A shallow protein surface gives a binder little to hold: it must cover exposed hydrophobic side chains while satisfying the polar groups between them. This is the problem posed by a GTP cyclohydrolase II domain-containing protein from Moraxellaceae, where the site spans a helix, strands and the C-terminal tail. The binder is a nanobody, numbered sequentially along its chain rather than by an antibody scheme. All structures and changes in binding described here are computed, not measured.

Target sequence: MTSPLVFRMAEGNLQTEFGKLKVTIYNDGQVEATVLQTLELNNTRPVHLRIQSTCITGHYFNSTECSCKEDSDSFQNYISANGNGLLILLNQEGRANGNVAHISSQKLKEDGATQDEAYLRLGFPKDSRDYSIVAKILANLGIKQCLLHSENERKLSTLQKHGISCITFKGK

Starting nanobody: QVQLQESGGGLVQPGGSLRLSCAASGSISSFYETGWYRQPPGKQREWVATILGSDAPIYADSVKGRFAISRDNAKNTVYLQMNDLKPEDTAVYYCNAMSKSTSSWGQGTQVTVSS

In silico complex, binder last:
């Protein structure tokens, strides 16, 4: 089976507080992903990977209720210093349930619900995220081995199902 | 910055074994990953093996099943056991260690596999 097509729609450089990185936009005809990567990638060795969902409250409004900004900053710092890294940002607010669901869930969580319970009470799945475009991007780049900066089993199993050899990486 | 020094290289016949050592001047328990790379004659440096902070080893396809990476945190040393050596394993072998914000390289040790 050949890999599904994904197209590189745009690319440029981004100067960050951690260093200069390349930004690339991918699209598979259904989903768009924004990719931040080291200027060079070497696919003959494992590539450091972070899969990030958009998070308006964390990244723009300085919410202290999640670690997603801190995790992104740490990842960018690591790959800027050590090379061979790829951060893939997916527009999946609220575990892909949308930002309306995410914000509506806040009151329920204040009243003691877990995030899972809050989404279920609002009529959404616990988690609607689909990571298949990540596998398409990795295949397009010729990347077969990843060090995944996440303990999320769903991300790991999805990549492995698509033939990506992937090991959890825990860096601080 | 931690200093790394490789040792254990030498001349060996095909099918033979060598054990490389990478001694660090300080603690290696803080490294996120430590690995071995090699530069064959006239070629670019290529990745061989990595040991992660969790002690999980990862290998390049060309050495999988023949090489074993390990570490001893008490001795601040990373090892590469190389078995069933082949002429294409001939290279200068380098140790590399990566921390949160820096990486360090050793000066290399020559491995020559020749009959």
């Amino acid at each position: 089976m050949t890999s599904p097509l994904v197209f590189r729609m745009a690319e440029g450089n981004l100067q960050t507080e951690f260093g200069k990185l390349k930004v690339t936009i991918y699209n598979d005809g259904q989903v768009e992903a924004t990719v931040l990567q080291t200027l060079e990638l070497n696919n003959t060795r494992p590539v450091h990977l972070r899969i990030q969902s958009t998070c308006i409250t964390g990244h723009y409004f300085n919410s202290t209720e999640c670690s997603c900004k801190e995790d992104s900053d740490s990842f960018q710092n690591y790959i800027s210093a050590n090379g061979n890294g790829l951060l893939i940002l997916l527009n999946q607010e609220g575990r892909a349930n949308g930002n309306v669901a995410h914000i509506s869930s806040q009151k329920l969580k204040e009243d003691g619900a877990t995030q899972d319970e809050a989404y279920l009470r609002l009529g959404f799945p616990k988690d609607s995220r689909d990571y298949s475009i990540v596998a398409k991007i990795l295949a397009n780049l010729g990347i077969k081995q990843c060090l995944l900066h996440s303990e999320n089993e769903r991300k790991l199993s999805t990549l492995q199902k698509h033939g990506i050899s992937c090991i959890t990486f825990k860096g601080k | 910055q931690v200093q790394l020094q490789e040792s254990g290289g030498g001349l060996v016949q095909p099918g033979g074994s060598l054990r490389l050592s990478c001694a660090a001047s300080g603690s290696i328990s803080s490294f996120y990953e430590t690995g071995w790379y090699r530069q064959p004659p006239g070629k670019q440096r290529e990745w061989v093996a990595t040991i992660l902070g969790s002690d999980a080893p990862i290998y390049a396809d060309s050495v999988k099943g023949r090489f074993a990476i390990s570490r001893d945190n008490a001795k601040n040393t990373v090892y590469l056991q190389m078995n069933d050596l082949k002429p294409e394993d001939t290279a200068v072998y380098y140790c590399n260690a990566m921390s949160k914000s820096t990486s360090s390289w050793g000066q290399g040790t020559q491995v020559t596999v020749s009959s």

In the starting model, the nanobody's CDR1 meets the target's tail, His48 and Tyr78. CDR2 covers hydrophobic strand and loop residues, CDR3 lies by the helix, and framework Tyr37 and Trp47 rest against target Arg45. Mutations always refer to the nanobody, and each candidate is built on and compared with the running best.

The first candidate, Ile58→Tyr, Met98→Ser, Ser99→His and Lys100→Val, is predicted to be severely damaging. Ile58 in CDR2 had covered target Pro46 and Ile167, while Met98 and Ser99 in CDR3 met target Asn82. The variant cannot be placed reliably, leaving the cause unresolved.

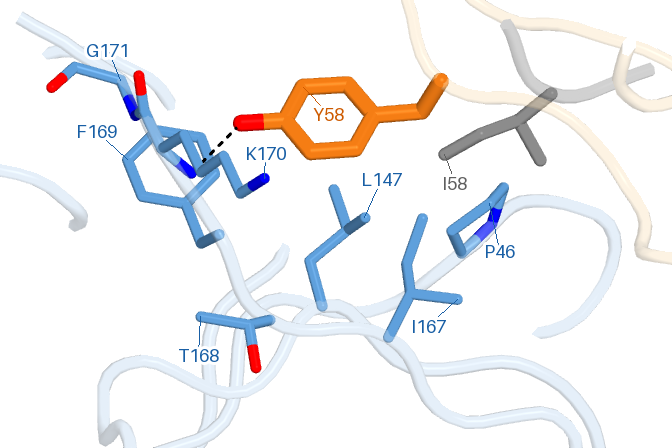
Ile58→Tyr near target Pro46, Leu147 and Ile167, with the old side chain gray, the new one orange and target residues blue. Dashes in these pictures mark polar contacts in a single prediction; the text counts only contacts that most of the models share.

Leu52→Met, Ile58→Val, Ser101→Phe and Ser103→Gly are together predicted to destabilize the complex greatly. No dependable binding mode emerges. Both hydrophobic CDR2 contacts are altered, including that of Leu52 with target Leu147 and Phe169, so poorer packing is plausible.

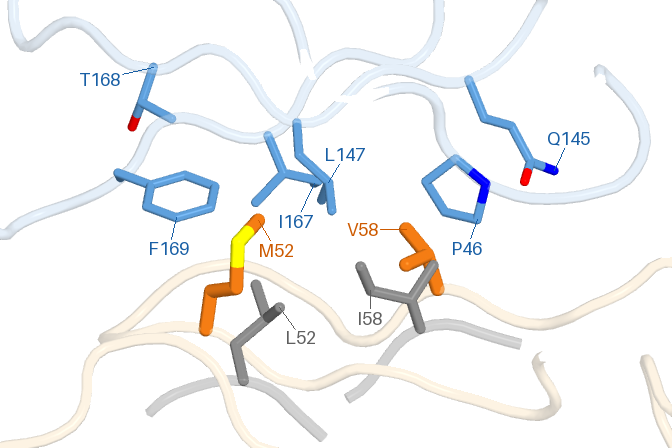
Leu52→Met and Ile58→Val beside target Pro46, Leu147, Ile167 and Phe169.

Tyr32→Phe alone is predicted to be damaging. This CDR1 tyrosine lies against target Tyr78, Phe169, Gly171 and Lys172, hydrogen bonding to the Lys172 backbone. Phenylalanine lacks only the hydroxyl, suggesting that this group matters, although the variant's pose is uncertain.

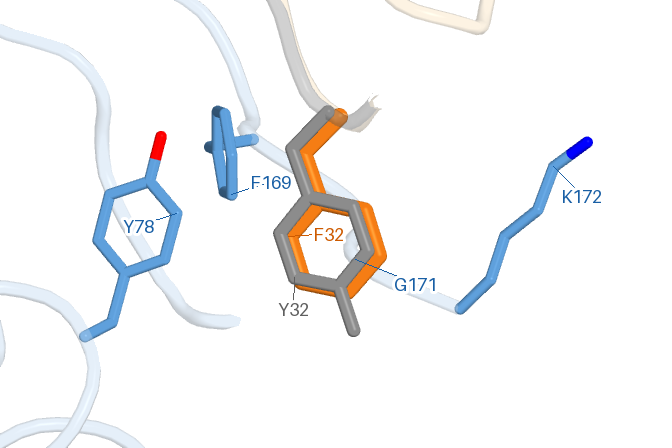
Tyr32→Phe among target Tyr78, Phe169, Gly171 and Lys172.

Tyr32→Lys is also predicted to destabilize the complex, again without a trustworthy pose. Lysine can donate hydrogen bonds, but it gives up the flat ring and brings positive charge toward the target's lysine-bearing tail.

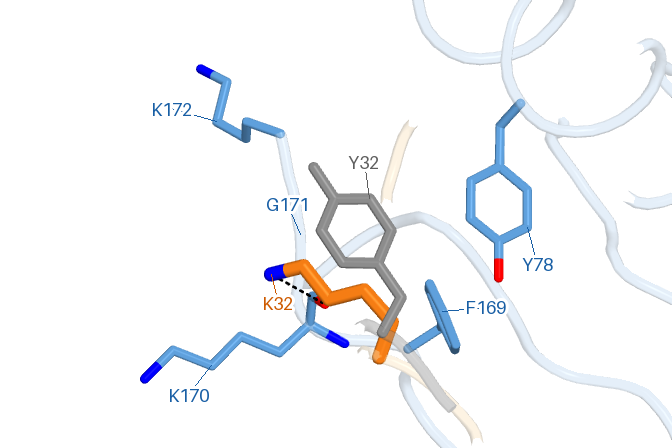
Tyr32→Lys near target Phe169, Lys170 and Lys172.

Pairing Glu33→Leu with Ser99→Leu is predicted to be highly damaging. Glu33 in CDR1 had hydrogen bonded to target His48 and Tyr78, which a leucine side chain cannot do. That is a likely cost, but the pose is unresolved and neither mutation is isolated.

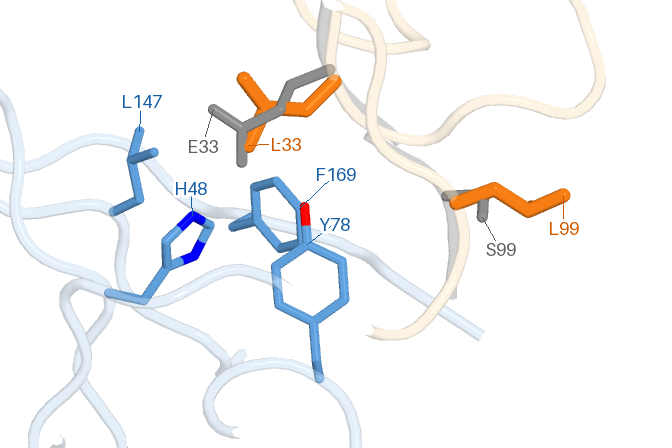
Glu33→Leu and Ser99→Leu laid onto the earlier pose, with target His48 and Tyr78.

For Tyr32→Arg, Ser99→Leu, Lys100→Tyr and Ser103→Thr, the prediction is strong destabilization. The model finds no reliable placement. Losing the Tyr32 ring from the target's tail may contribute, alongside the CDR3 changes.

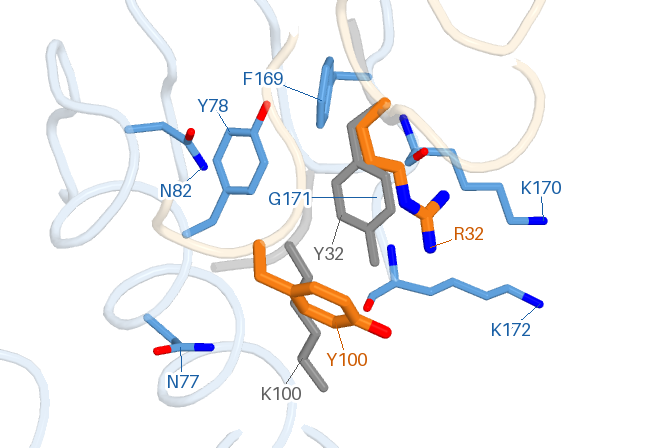
Tyr32→Arg and Lys100→Tyr laid onto the earlier pose, near target Asn77, Tyr78 and Phe169.

Ile58→Met is predicted to be highly advantageous and becomes the running best. Methionine keeps the contacts with target Pro46 and Ile167 and adds Gln145 and Cys166. Its long, flexible side chain apparently follows the strand surface where β-branched isoleucine falls short.

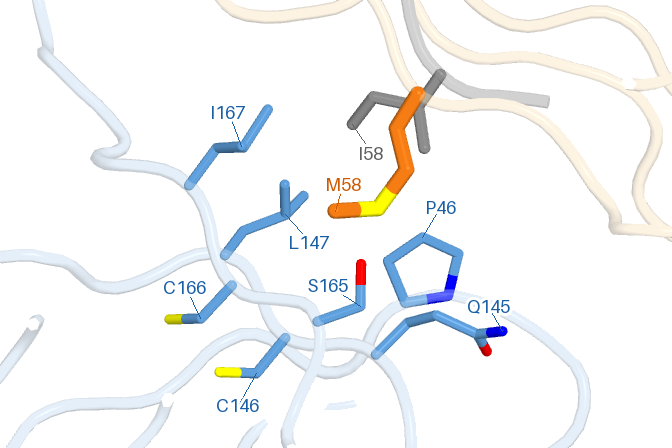
Ile58→Met against target Pro46, Gln145, Cys166 and Ile167.

Met58→Val is predicted to destabilize the complex sharply. The pose becomes uncertain, and short, branched valine presumably cannot span target Pro46 and the strands. Hydrophobicity alone seems insufficient here.

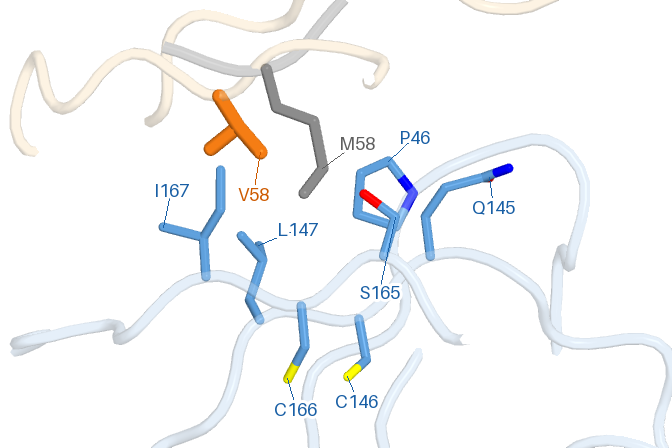
Met58→Val near target Pro46, Gln145, Cys166 and Ile167.

The combination Ser30→Arg, Tyr32→Phe, Gly53→Asp and Ser99→Lys is predicted to be damaging. Phe32 preserves the tyrosine's packing, Lys99 keeps the backbone hydrogen bond to target Asn82, and Arg30 and Asp53 find no lasting partner. These contacts do not explain the loss.

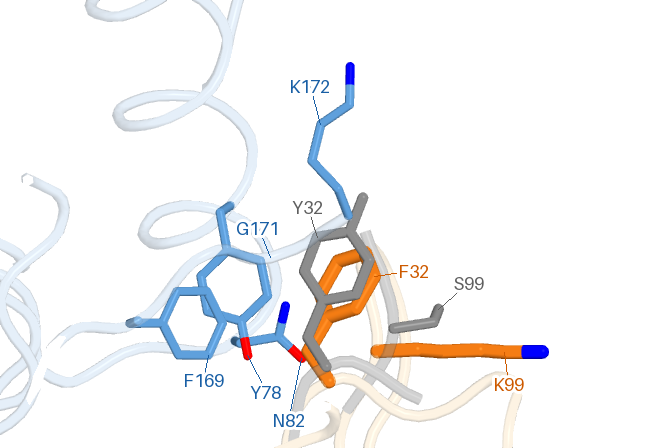
Tyr32→Phe and Ser99→Lys with target Tyr78, Asn82 and Phe169.

Ser54→Asp, Pro57→Met, Lys100→Glu and Ser103→Pro are predicted to stabilize the complex, and all pass into the running best. Pro103 settles against target Asn82, Asp54 approaches target Lys170, and Met57 and Glu100 stay peripheral. Tyr37 loses its hydrogen bond to target Arg45. Better helix packing or charge complementarity could explain the gain, but no mutation can be credited individually.

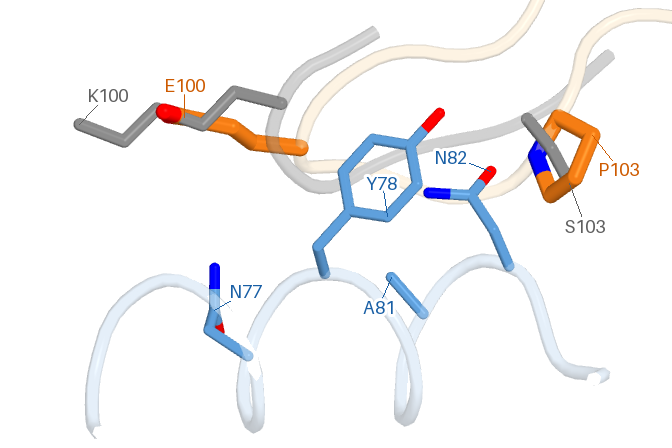
Lys100→Glu and Ser103→Pro beside target Asn77, Ala81 and Asn82.

A candidate with Ser30→Met, Glu33→Thr, Leu52→Asp and Pro103→Gln is predicted to be damaging. Thr33 loses the hydrogen bonds to target His48 and Tyr78, and Asp52 loses target Leu147 and Phe169, a hydrophobic patch ill suited to a carboxylate. The pose shifts, and new contacts, including a hydrogen bond from Gln103 to the target Asn82 backbone, apparently fail to compensate.

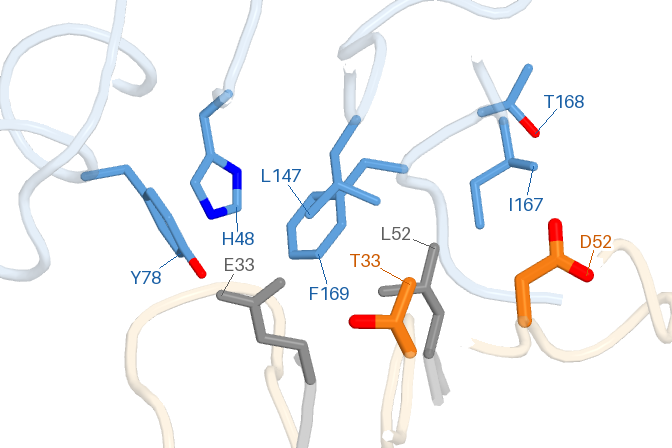
Glu33→Thr and Leu52→Asp near target His48, Tyr78, Leu147 and Phe169.

Strong destabilization is predicted for Phe31→Glu, Asp54→Leu, Glu100→Ser and Ser101→Leu. These positions make only glancing contacts, but the unchanged Tyr32 loses its packing against target Tyr78 and Lys172. The damage may be indirect, and the contacts hardly account for its size.

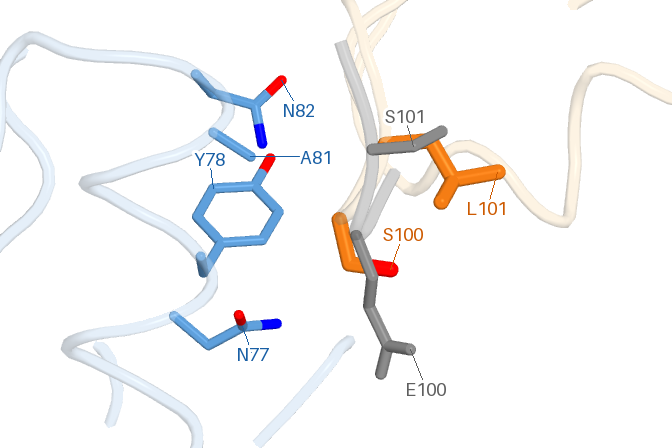
Glu100→Ser and Ser101→Leu by target Asn77, Tyr78, Ala81 and Asn82.

Thr102→Lys is predicted to be tolerated, with essentially no change, and is not kept. Either side chain only grazes target Ala81 from CDR3. Tyr37 regains its hydrogen bond to target Arg45 without evident benefit.

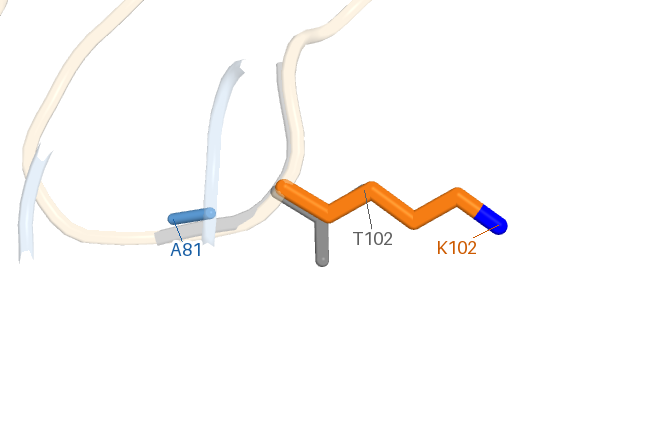
Thr102→Lys next to target Ala81.

Ser30→Glu, Asp54→Trp, Met98→Ser and Ser99→Leu are predicted to be very damaging. Trp54 gains packing against target Phe169 and Lys170, and Ser98 trades packing for a hydrogen bond with target Asn82. However, position 99 loses its backbone hydrogen bond to that asparagine. A disturbed CDR3, or the charge removed at position 54, may outweigh the new contacts.

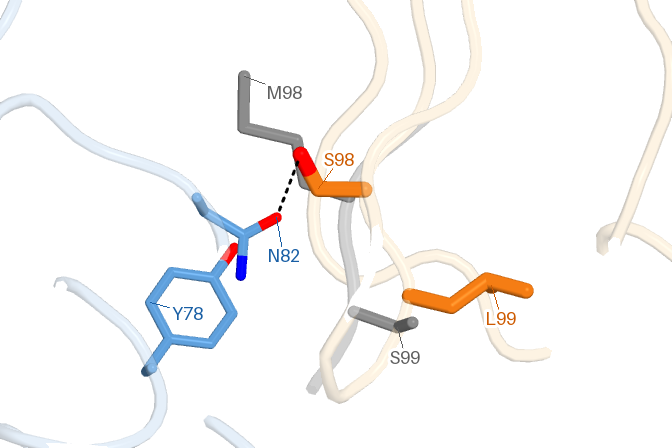
Met98→Ser and Ser99→Leu near target Tyr78 and Asn82.

Phe31→Leu with Thr102→Lys is predicted to be advantageous, and both join the running best. Leu31 makes no persistent contact and Lys102 only skims the helix. Tyr32, however, leaves target Tyr78 to lie against target Lys170 and hydrogen bond to its backbone. Tyr37 recovers its bond to target Arg45, while Leu52 and Met58 lose target Leu147. Since Thr102→Lys alone was neutral, Leu31 probably helps reposition its neighbour, by itself or with Lys102.

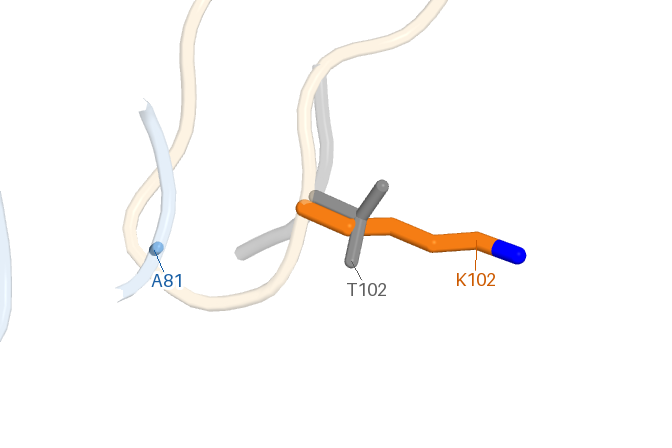
Thr102→Lys shown with target Ala81.

Thr50→Trp, Leu52→Lys, Ser101→Asp and Lys102→Met are predicted to destabilize the complex severely, and no credible pose results. Lysine replaces the leucine that covered target Ile167 and Phe169, and tryptophan may crowd target Pro46, though neither explanation is tested separately.

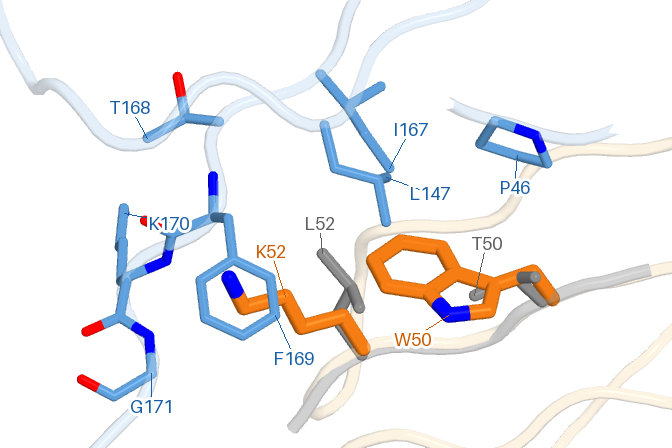
Leu52→Lys and Thr50→Trp laid onto the earlier pose, near target Pro46, Ile167 and Phe169.

The set Tyr32→Asp, Asp54→Gly, Met58→Phe and Ser101→Gly is predicted to be strongly damaging. Asp32 loses target Phe169 and Lys170, and Gly54 removes the salt bridge that Asp54 makes with that lysine in the running best. Phe58 exchanges target Cys166 for Leu147 as the pose shifts. A loosened hold on the tail is a reasonable explanation.

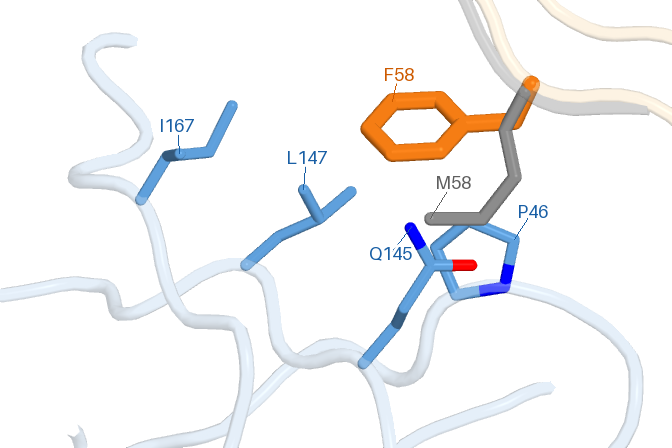
Met58→Phe, with the old binder laid onto the new pose, near target Pro46, Gln145, Leu147 and Ile167.

The overall best design carries Phe31→Leu, Ser54→Asp, Pro57→Met, Ile58→Met, Lys100→Glu, Thr102→Lys and Ser103→Pro. It is predicted to bind far better than the start, with a confidently modelled interface.

Final nanobody: QVQLQESGGGLVQPGGSLRLSCAASGSISSLYETGWYRQPPGKQREWVATILGDDAMMYADSVKGRFAISRDNAKNTVYLQMNDLKPEDTAVYYCNAMSESKPSWGQGTQVTVSS

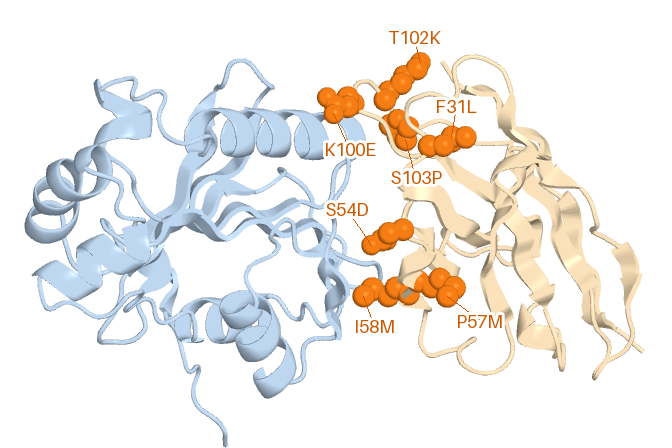
The whole final complex, with the target pale blue, the binder pale orange and side chains that differ from the start as orange spheres.

For this target, the predictions most clearly favor a long, flexible hydrophobic side chain at nanobody position 58, where methionine reaches target Pro46, Gln145, Cys166 and Ile167. They also favor tyrosine at position 32, offering both a ring and a hydroxyl to the target's tail.

With less certainty, because these positions changed only in groups, they favor Glu33 for hydrogen bonds to target His48 and Tyr78, hydrophobic Leu52 over target Ile167 and Phe169, and acidic Asp54 opposite target Lys170. Along the helix, Met98 and the Ser99 backbone hold target Asn82, while the Glu100 backbone bonds to target Asn77. Framework Tyr37 and Trp47, never mutated, support the contact around target Arg45. The predictions argue against valine at position 58, replacing Tyr32 and, more tentatively, putting charge at position 52 or leucine at position 99.